# Nanobody variants against a Duganella killer protein

The target is the plasmid maintenance system killer protein from Duganella: MSFQAKEIRHKGLQRFWNSAGKDTSGISASKAKVTRAILVHLHTARSLDDLRGGLGVSKNFKQLSGHACRYSIEVNANWRITFDCADPHSGELTNIDLEDLHRRGGAKRH

Starting nanobody, numbered sequentially: QVQLVESGGGLVQAEGSLRLSCLVSGDTFSYSVMGWYRQAPGKQREFVARISSSGNTFYADSVRGRFTISKDNSKKTLYLQMGSLQPEDTAVYYCRLKSFEDYWGQGTQVTVSS

This is the structural model for those sequences.
């Protein structure tokens, strides 16, 4: 599995990726290590099952209801990295975003 | 700057064992995905084993049950314990560290003779 930087919809997260982790201005600096680990695993995983195993159980990896093939990974209690994966066994990840669970409007993403 | 130095390769008889080590310089070790790859003469480089930042492991089918990948975060060292070695395991073995950037070692030769 892989992704292109243009598929990162969150501008702060895209800058974080494009700067090789040096620019944390658009994300939580205290969560930079976790965010880096998630992005690295998204870019290197062989499948969704490999991604789930590689992130560990505490990252709360799950599929979002209401959308075909969209998933979320917990950064912390407030924030998730979300993405689309049309082919769970190999494929390019798209529409990568960083979403605030406290926004309360997240129900539309189920 | 990240550098990877493999060691532990050499000549070993079939059914023998060998442990490869990869010493990593830099501070990205603990949150990177790391792995071992190998390249036999005239072949493409192929995946052998991978370990996630959380310690979860994944193996190529050809080595599952014979090889064990592990790491020691305090020593910043990745290991590959190779058992039940066969002549087809003969290759140059490369350490890989994937952070935002992709780092490779210089490789260590493993030769398995009958």

All structures and outcomes here are computed predictions, with no experimental check.

## 1. S54N/N56R/F58M

Binding after S54N/N56R/F58M is predicted to be weaker than for the starting design, the current lead. In the lead's CDR2, S54 and N56 hydrogen-bond to the backbone of target G54 and G53, while F58 rests on target R46. The variant has no reliable pose, so the responsible mutation is unclear.

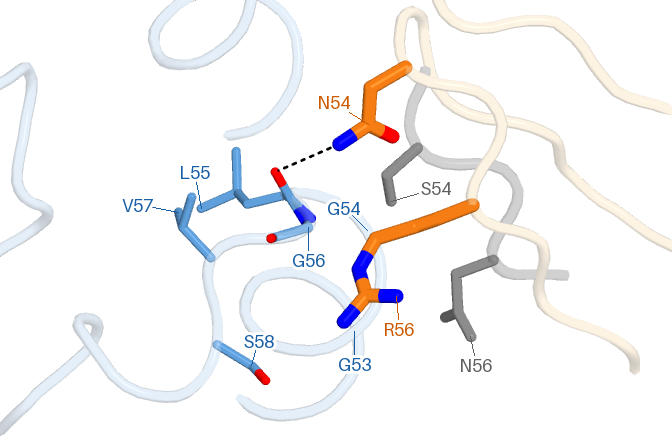
N56R and S54N near target G53 to S58, with old side chains gray, new ones orange and target residues blue. Each close-up shows one of several predicted models, with close polar atoms joined by dashes; some don't hold up in repeat predictions, and the text doesn't count them.

## 2. Y31K/S52F/F100L

As a result of Y31K/S52F/F100L, predicted affinity decreases, and placement is uncertain. CDR1's Y31 lies against target R36, where lysine could be repelled. S52F removes a hydroxyl bonded to the target's G54 backbone, and F100L shrinks CDR3's main hydrophobic contact. Any of these could contribute.

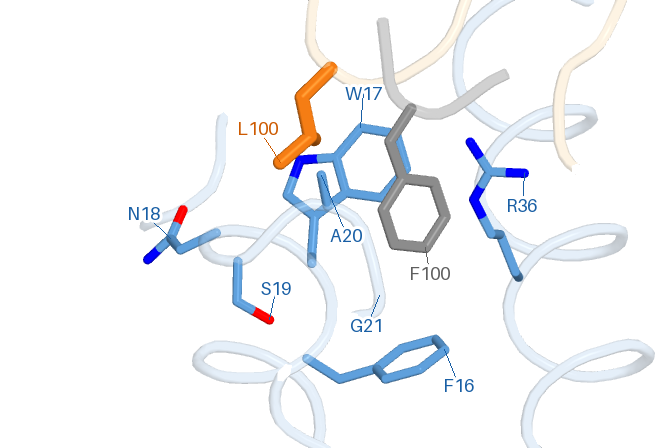
F100L beside target F16, W17, A20, G21 and R36.

## 3. F100W

The F100W variant is predicted to perform worse than the current lead. Binder F100 nestles among target F16, W17, A20, G21, R36, L39 and V40. Tryptophan yields no dependable pose, suggesting that this site suits a phenyl ring better than the larger indole.

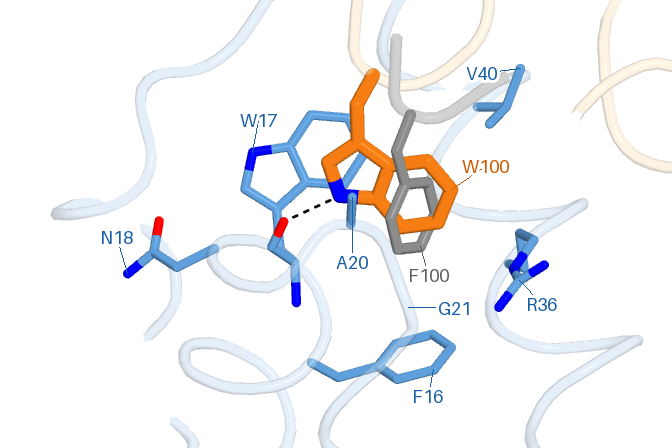
F100W among target F16, W17, R36 and V40.

## 4. S52P/S99R/F100Y

If S52P/S99R/F100Y is introduced, binding is expected to weaken. The lead's S52 and S99 hydrogen-bond to target G54 and R36. Proline loses the hydroxyl, arginine brings like charge toward R36, and tyrosine adds polarity to a largely hydrophobic site. With the pose unresolved, these remain possible explanations.

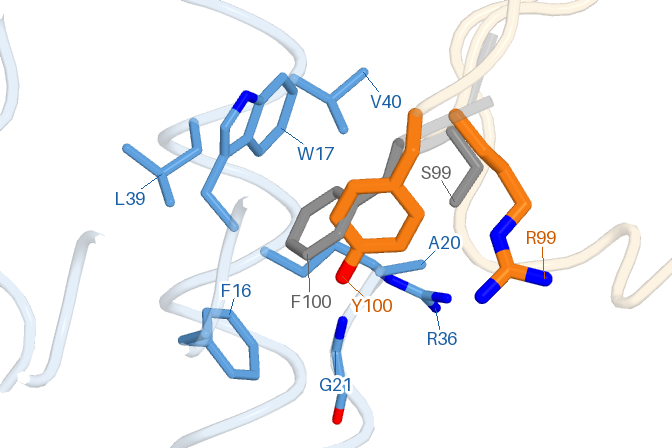
F100Y and S99R near target W17, R36 and V40.

## 5. K98F

Predicted binding after K98F is reduced. In the lead, this CDR3 lysine touches target T44. Phenylalanine trades a flexible, charged chain for a rigid ring, but the variant cannot be placed reliably, and the contacts do not explain the loss.

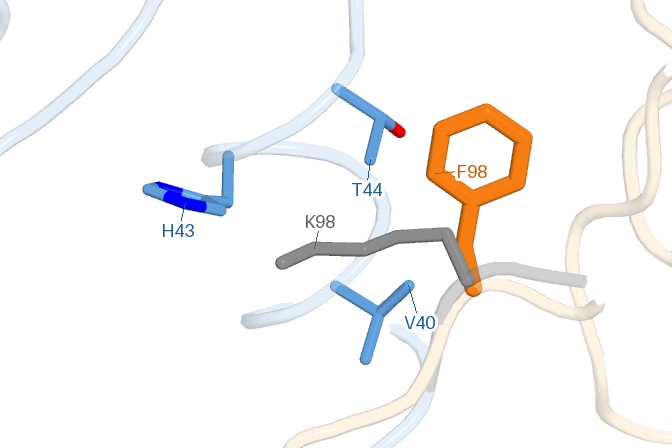
K98F near target V40, H43 and T44.

## 6. R50H/S53N/K98L

With R50H/S53N/K98L, computed affinity decreases. Binder R50, in CDR2, forms a salt bridge with target D50 but also lies close to the like-charged target R46. Histidine probably weakens both interactions. The other mutations alter residues touching target H41 and T44, and no clear pose emerges to separate their effects.

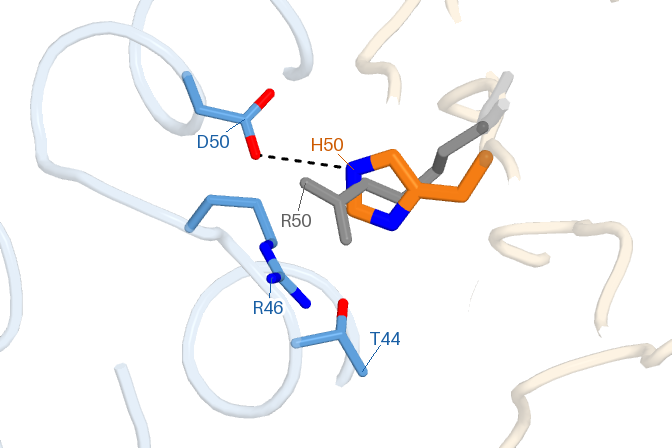
R50H near target T44, R46 and D50.

## 7. R50T/F58I/F100W

The R50T/F58I/F100W variant falls below the current lead in predicted binding and has no settled pose. It shortens both binder side chains that touch target R46 and gives up the bridge to target D50. F100W, already unfavorable alone, may be enough to explain the result.

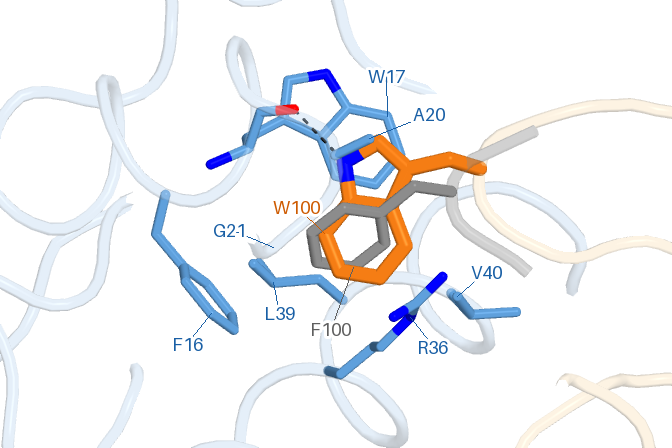
F100W beside target F16, W17, L39 and V40.

## 8. V33H/R50D/S53T

Introducing V33H/R50D/S53T is expected to improve binding, and this variant becomes the current lead. Binder D50 forms a salt bridge with target R46, plausibly turning repulsion into attraction, while binder N56 now hydrogen-bonds to target D50.

In CDR1, H33 touches target T44, where valine met V40 and H41. Binder T53 keeps a hydrogen bond to target H41, though binder S52 loses its bond to target G54. This comparison isolates none of the mutations.

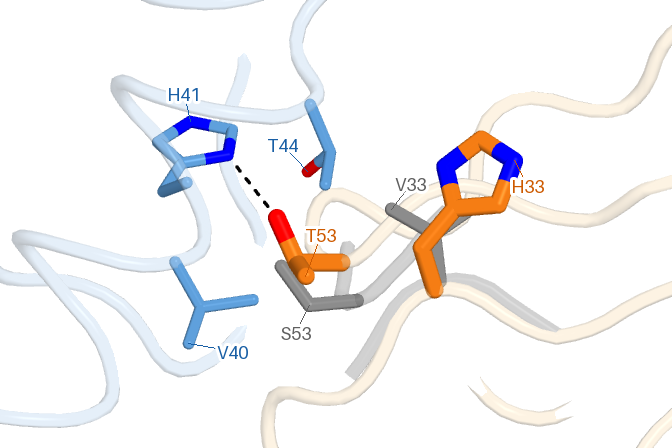
S53T and V33H near target V40, H41 and T44, with the old binder laid onto the new pose.

## 9. H33V/T53S/K98F

Binding after H33V/T53S/K98F is predicted to improve, making this the current lead. The two reversions restore the original contacts with target V40 and H41, and binder S52 regains its hydrogen bond. Binder F98 covers target V40, H43 and T44, where lysine reached only T44.

This sequence differs from variant 5 only by R50D, so aspartate accounts for the predicted difference between them. The ring at 98 apparently fits once the charge facing target R46 is favorable.

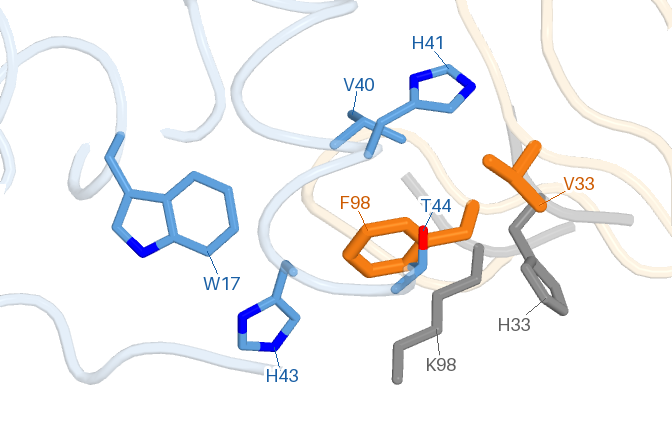
K98F and H33V against target W17, V40, H41, H43 and T44.

## 10. S99D

As a result of S99D, predicted affinity decreases. The hydrogen bond to target R36 becomes a salt bridge, but neighboring binder F100 loses target L39 and V40. Binder F47 also replaces F58 against target R46. The charge pair may not repay the disturbed packing and the cost of desolvating aspartate.

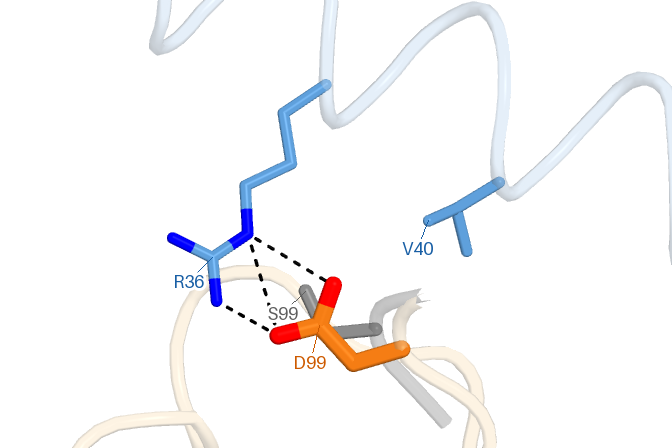
S99D near target R36 and V40.

## 11. S54N/F100Y/E101M

The S54N/F100Y/E101M variant is predicted to perform far worse than the current lead, with no trustworthy pose. Binder E101 only grazes target A20, so the likelier causes are changes to S54, bonded to the target's G54 backbone, and to the enclosed F100. Both mutations also appear in earlier unfavorable combinations, but neither is tested alone.

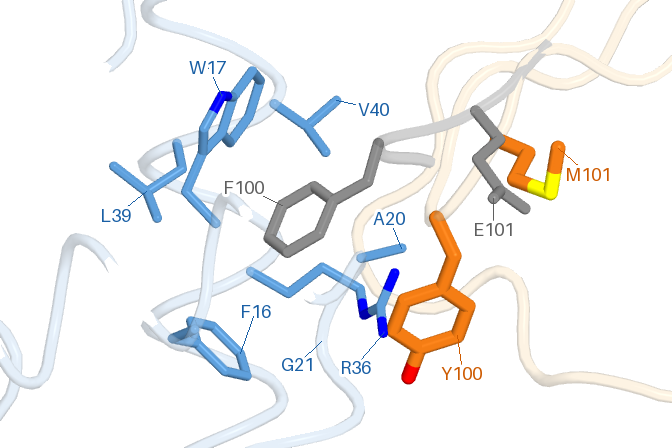
F100Y and E101M near target F16, W17, A20 and R36, with the variant laid onto the earlier design's pose.

## 12. S54F

If S54F is introduced, modelled binding improves, and the variant becomes the current lead. Serine's hydrogen bond to target G54 gives way to a ring lying against target A37, I38, L55 and K59. Burying this largely nonpolar helical surface probably outweighs the lost bond.

Nearby, binder S53 switches its hydrogen bond from target H41 to the A37 backbone. Binder V33 exchanges target H41 for T44, and framework F47 reaches target R46.

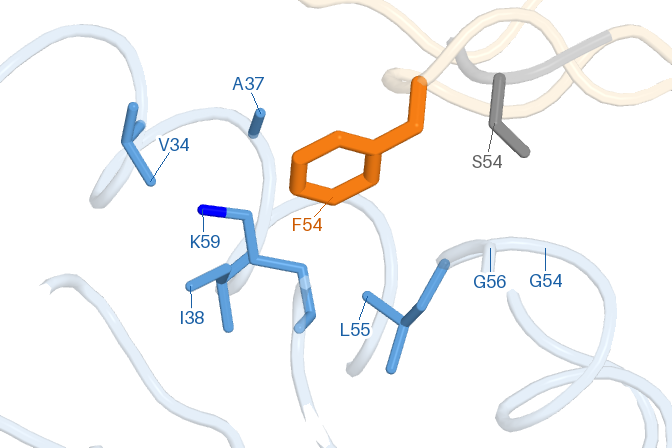
S54F against target A37, I38, L55 and K59.

## 13. D50R/S99D/E101P

Predicted binding after D50R/S99D/E101P is sharply reduced. Binder R50 bridges to target D50 in place of the pairing with target R46, and binder D99 bridges to target R36. Position 101 makes no consistent contact before or after, while the binder's S53 bond to target A37 disappears. Earlier comparisons disfavor both charge changes, though proline may also strain CDR3.

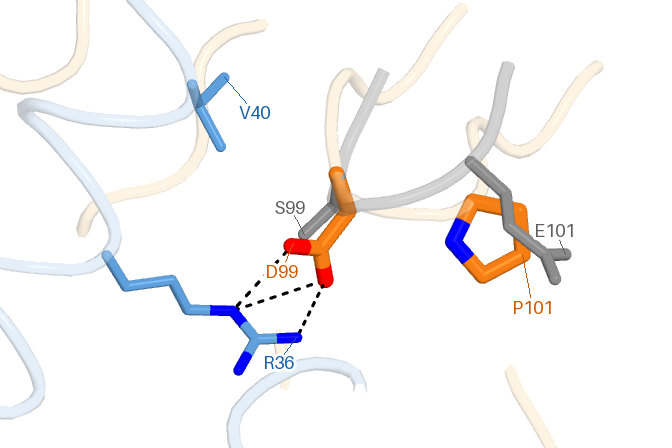
S99D and E101P near target R36 and V40.

## 14. S32N/V33I/F54Y

With S32N/V33I/F54Y, computed affinity drops steeply and the pose becomes uncertain. In the lead, S32 just brushes target R36 and V40, V33 meets target V40 and T44, and F54 covers the patch around target I38. Every replacement is larger, so crowding is plausible, as is a poorly accommodated tyrosine hydroxyl.

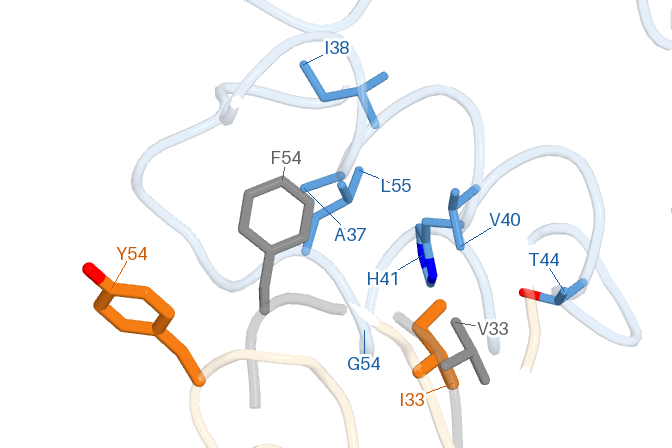
F54Y and V33I near target A37, I38, V40, T44 and L55, with the variant laid onto the earlier design's pose.

## 15. F58Y

The F58Y variant is predicted to bind less well than the current lead. Binder F58 now lies against target D50, G53 and G54. Tyrosine adds hydrogen bonds to the backbone of target D50 and G54 but loses contact with G53. Those bonds may not offset removing the hydroxyl from water.

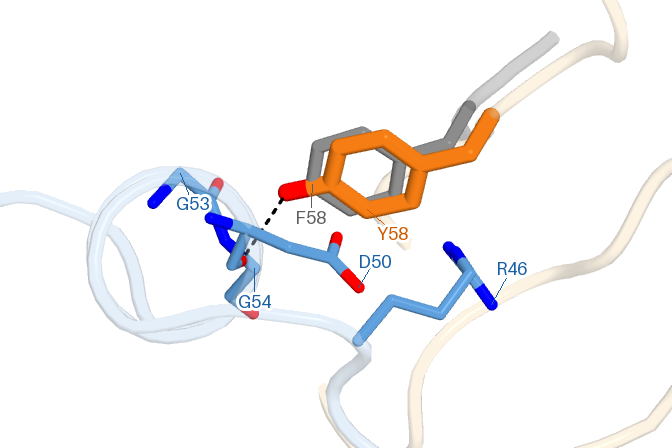
F58Y near target R46, D50, G53 and G54.

## 16. S30N/Y31L/N56Y

Introducing S30N/Y31L/N56Y is expected to strengthen binding, and this variant becomes the current lead. Binder Y56 gives up asparagine's hydrogen bond to target G54 and spreads across target G53, G54, L55 and G56, whose glycines let a flat ring approach closely.

In CDR1, N30 loses the backbone hydrogen bond to target R36, and L31 keeps target K33 and R36 but loses A37. The broader contact makes Y56 a plausible source of the gain, although it is not isolated.

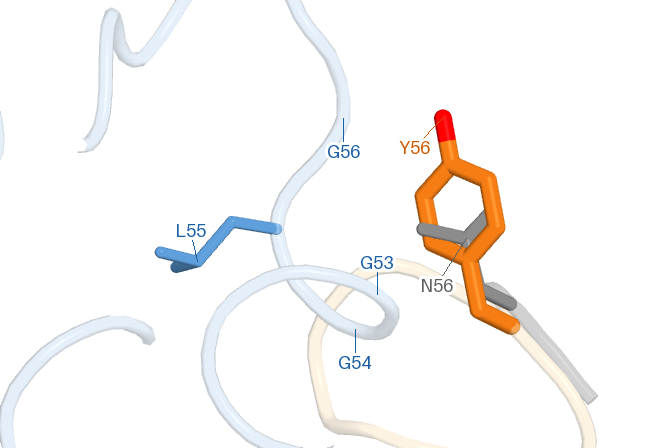
N56Y over target G53, G54, L55 and G56.

## What the target wants

Variant 16 is the best overall, with a confidently modelled interface and much stronger predicted binding than the starting design. It carries S30N/Y31L/R50D/S54F/N56Y/K98F: QVQLVESGGGLVQAEGSLRLSCLVSGDTFNLSVMGWYRQAPGKQREFVADISSFGYTFYADSVRGRFTISKDNSKKTLYLQMGSLQPEDTAVYYCRLFSFEDYWGQGTQVTVSS

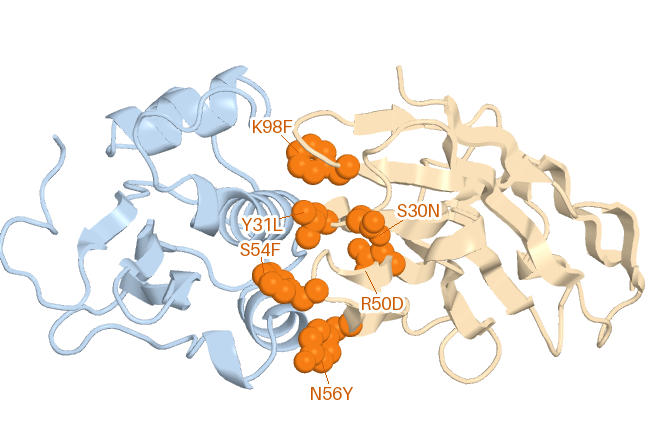
The final complex, with the target pale blue, the binder pale orange and side chains that differ from the start as orange spheres.

The predictions favor aromatic coverage supported by a well-placed charge. Binder F100 belongs beside target F16 and W17, and F54 on the patch formed by target A37, I38, L55 and K59. Binder F58 and, less certainly, Y56 suit the glycine-rich stretch around target G54. Position 50 prefers aspartate facing target R46, and with it in place, binder F98 fits over target W17, V40, H43 and T44.

The best design also keeps a compact V33 against target V40 and T44, and serines at 52, 53 and 99 for hydrogen bonds to target G54, A37 and R36.

The predictions argue against arginine at binder position 50, tryptophan at 100, aspartate at 99 and tyrosine at 58. Tyrosine at 54 or 100 is suspect, though seen only in combinations. As S99D and F58Y show, an extra salt bridge or hydrogen bond does not by itself improve predicted binding here.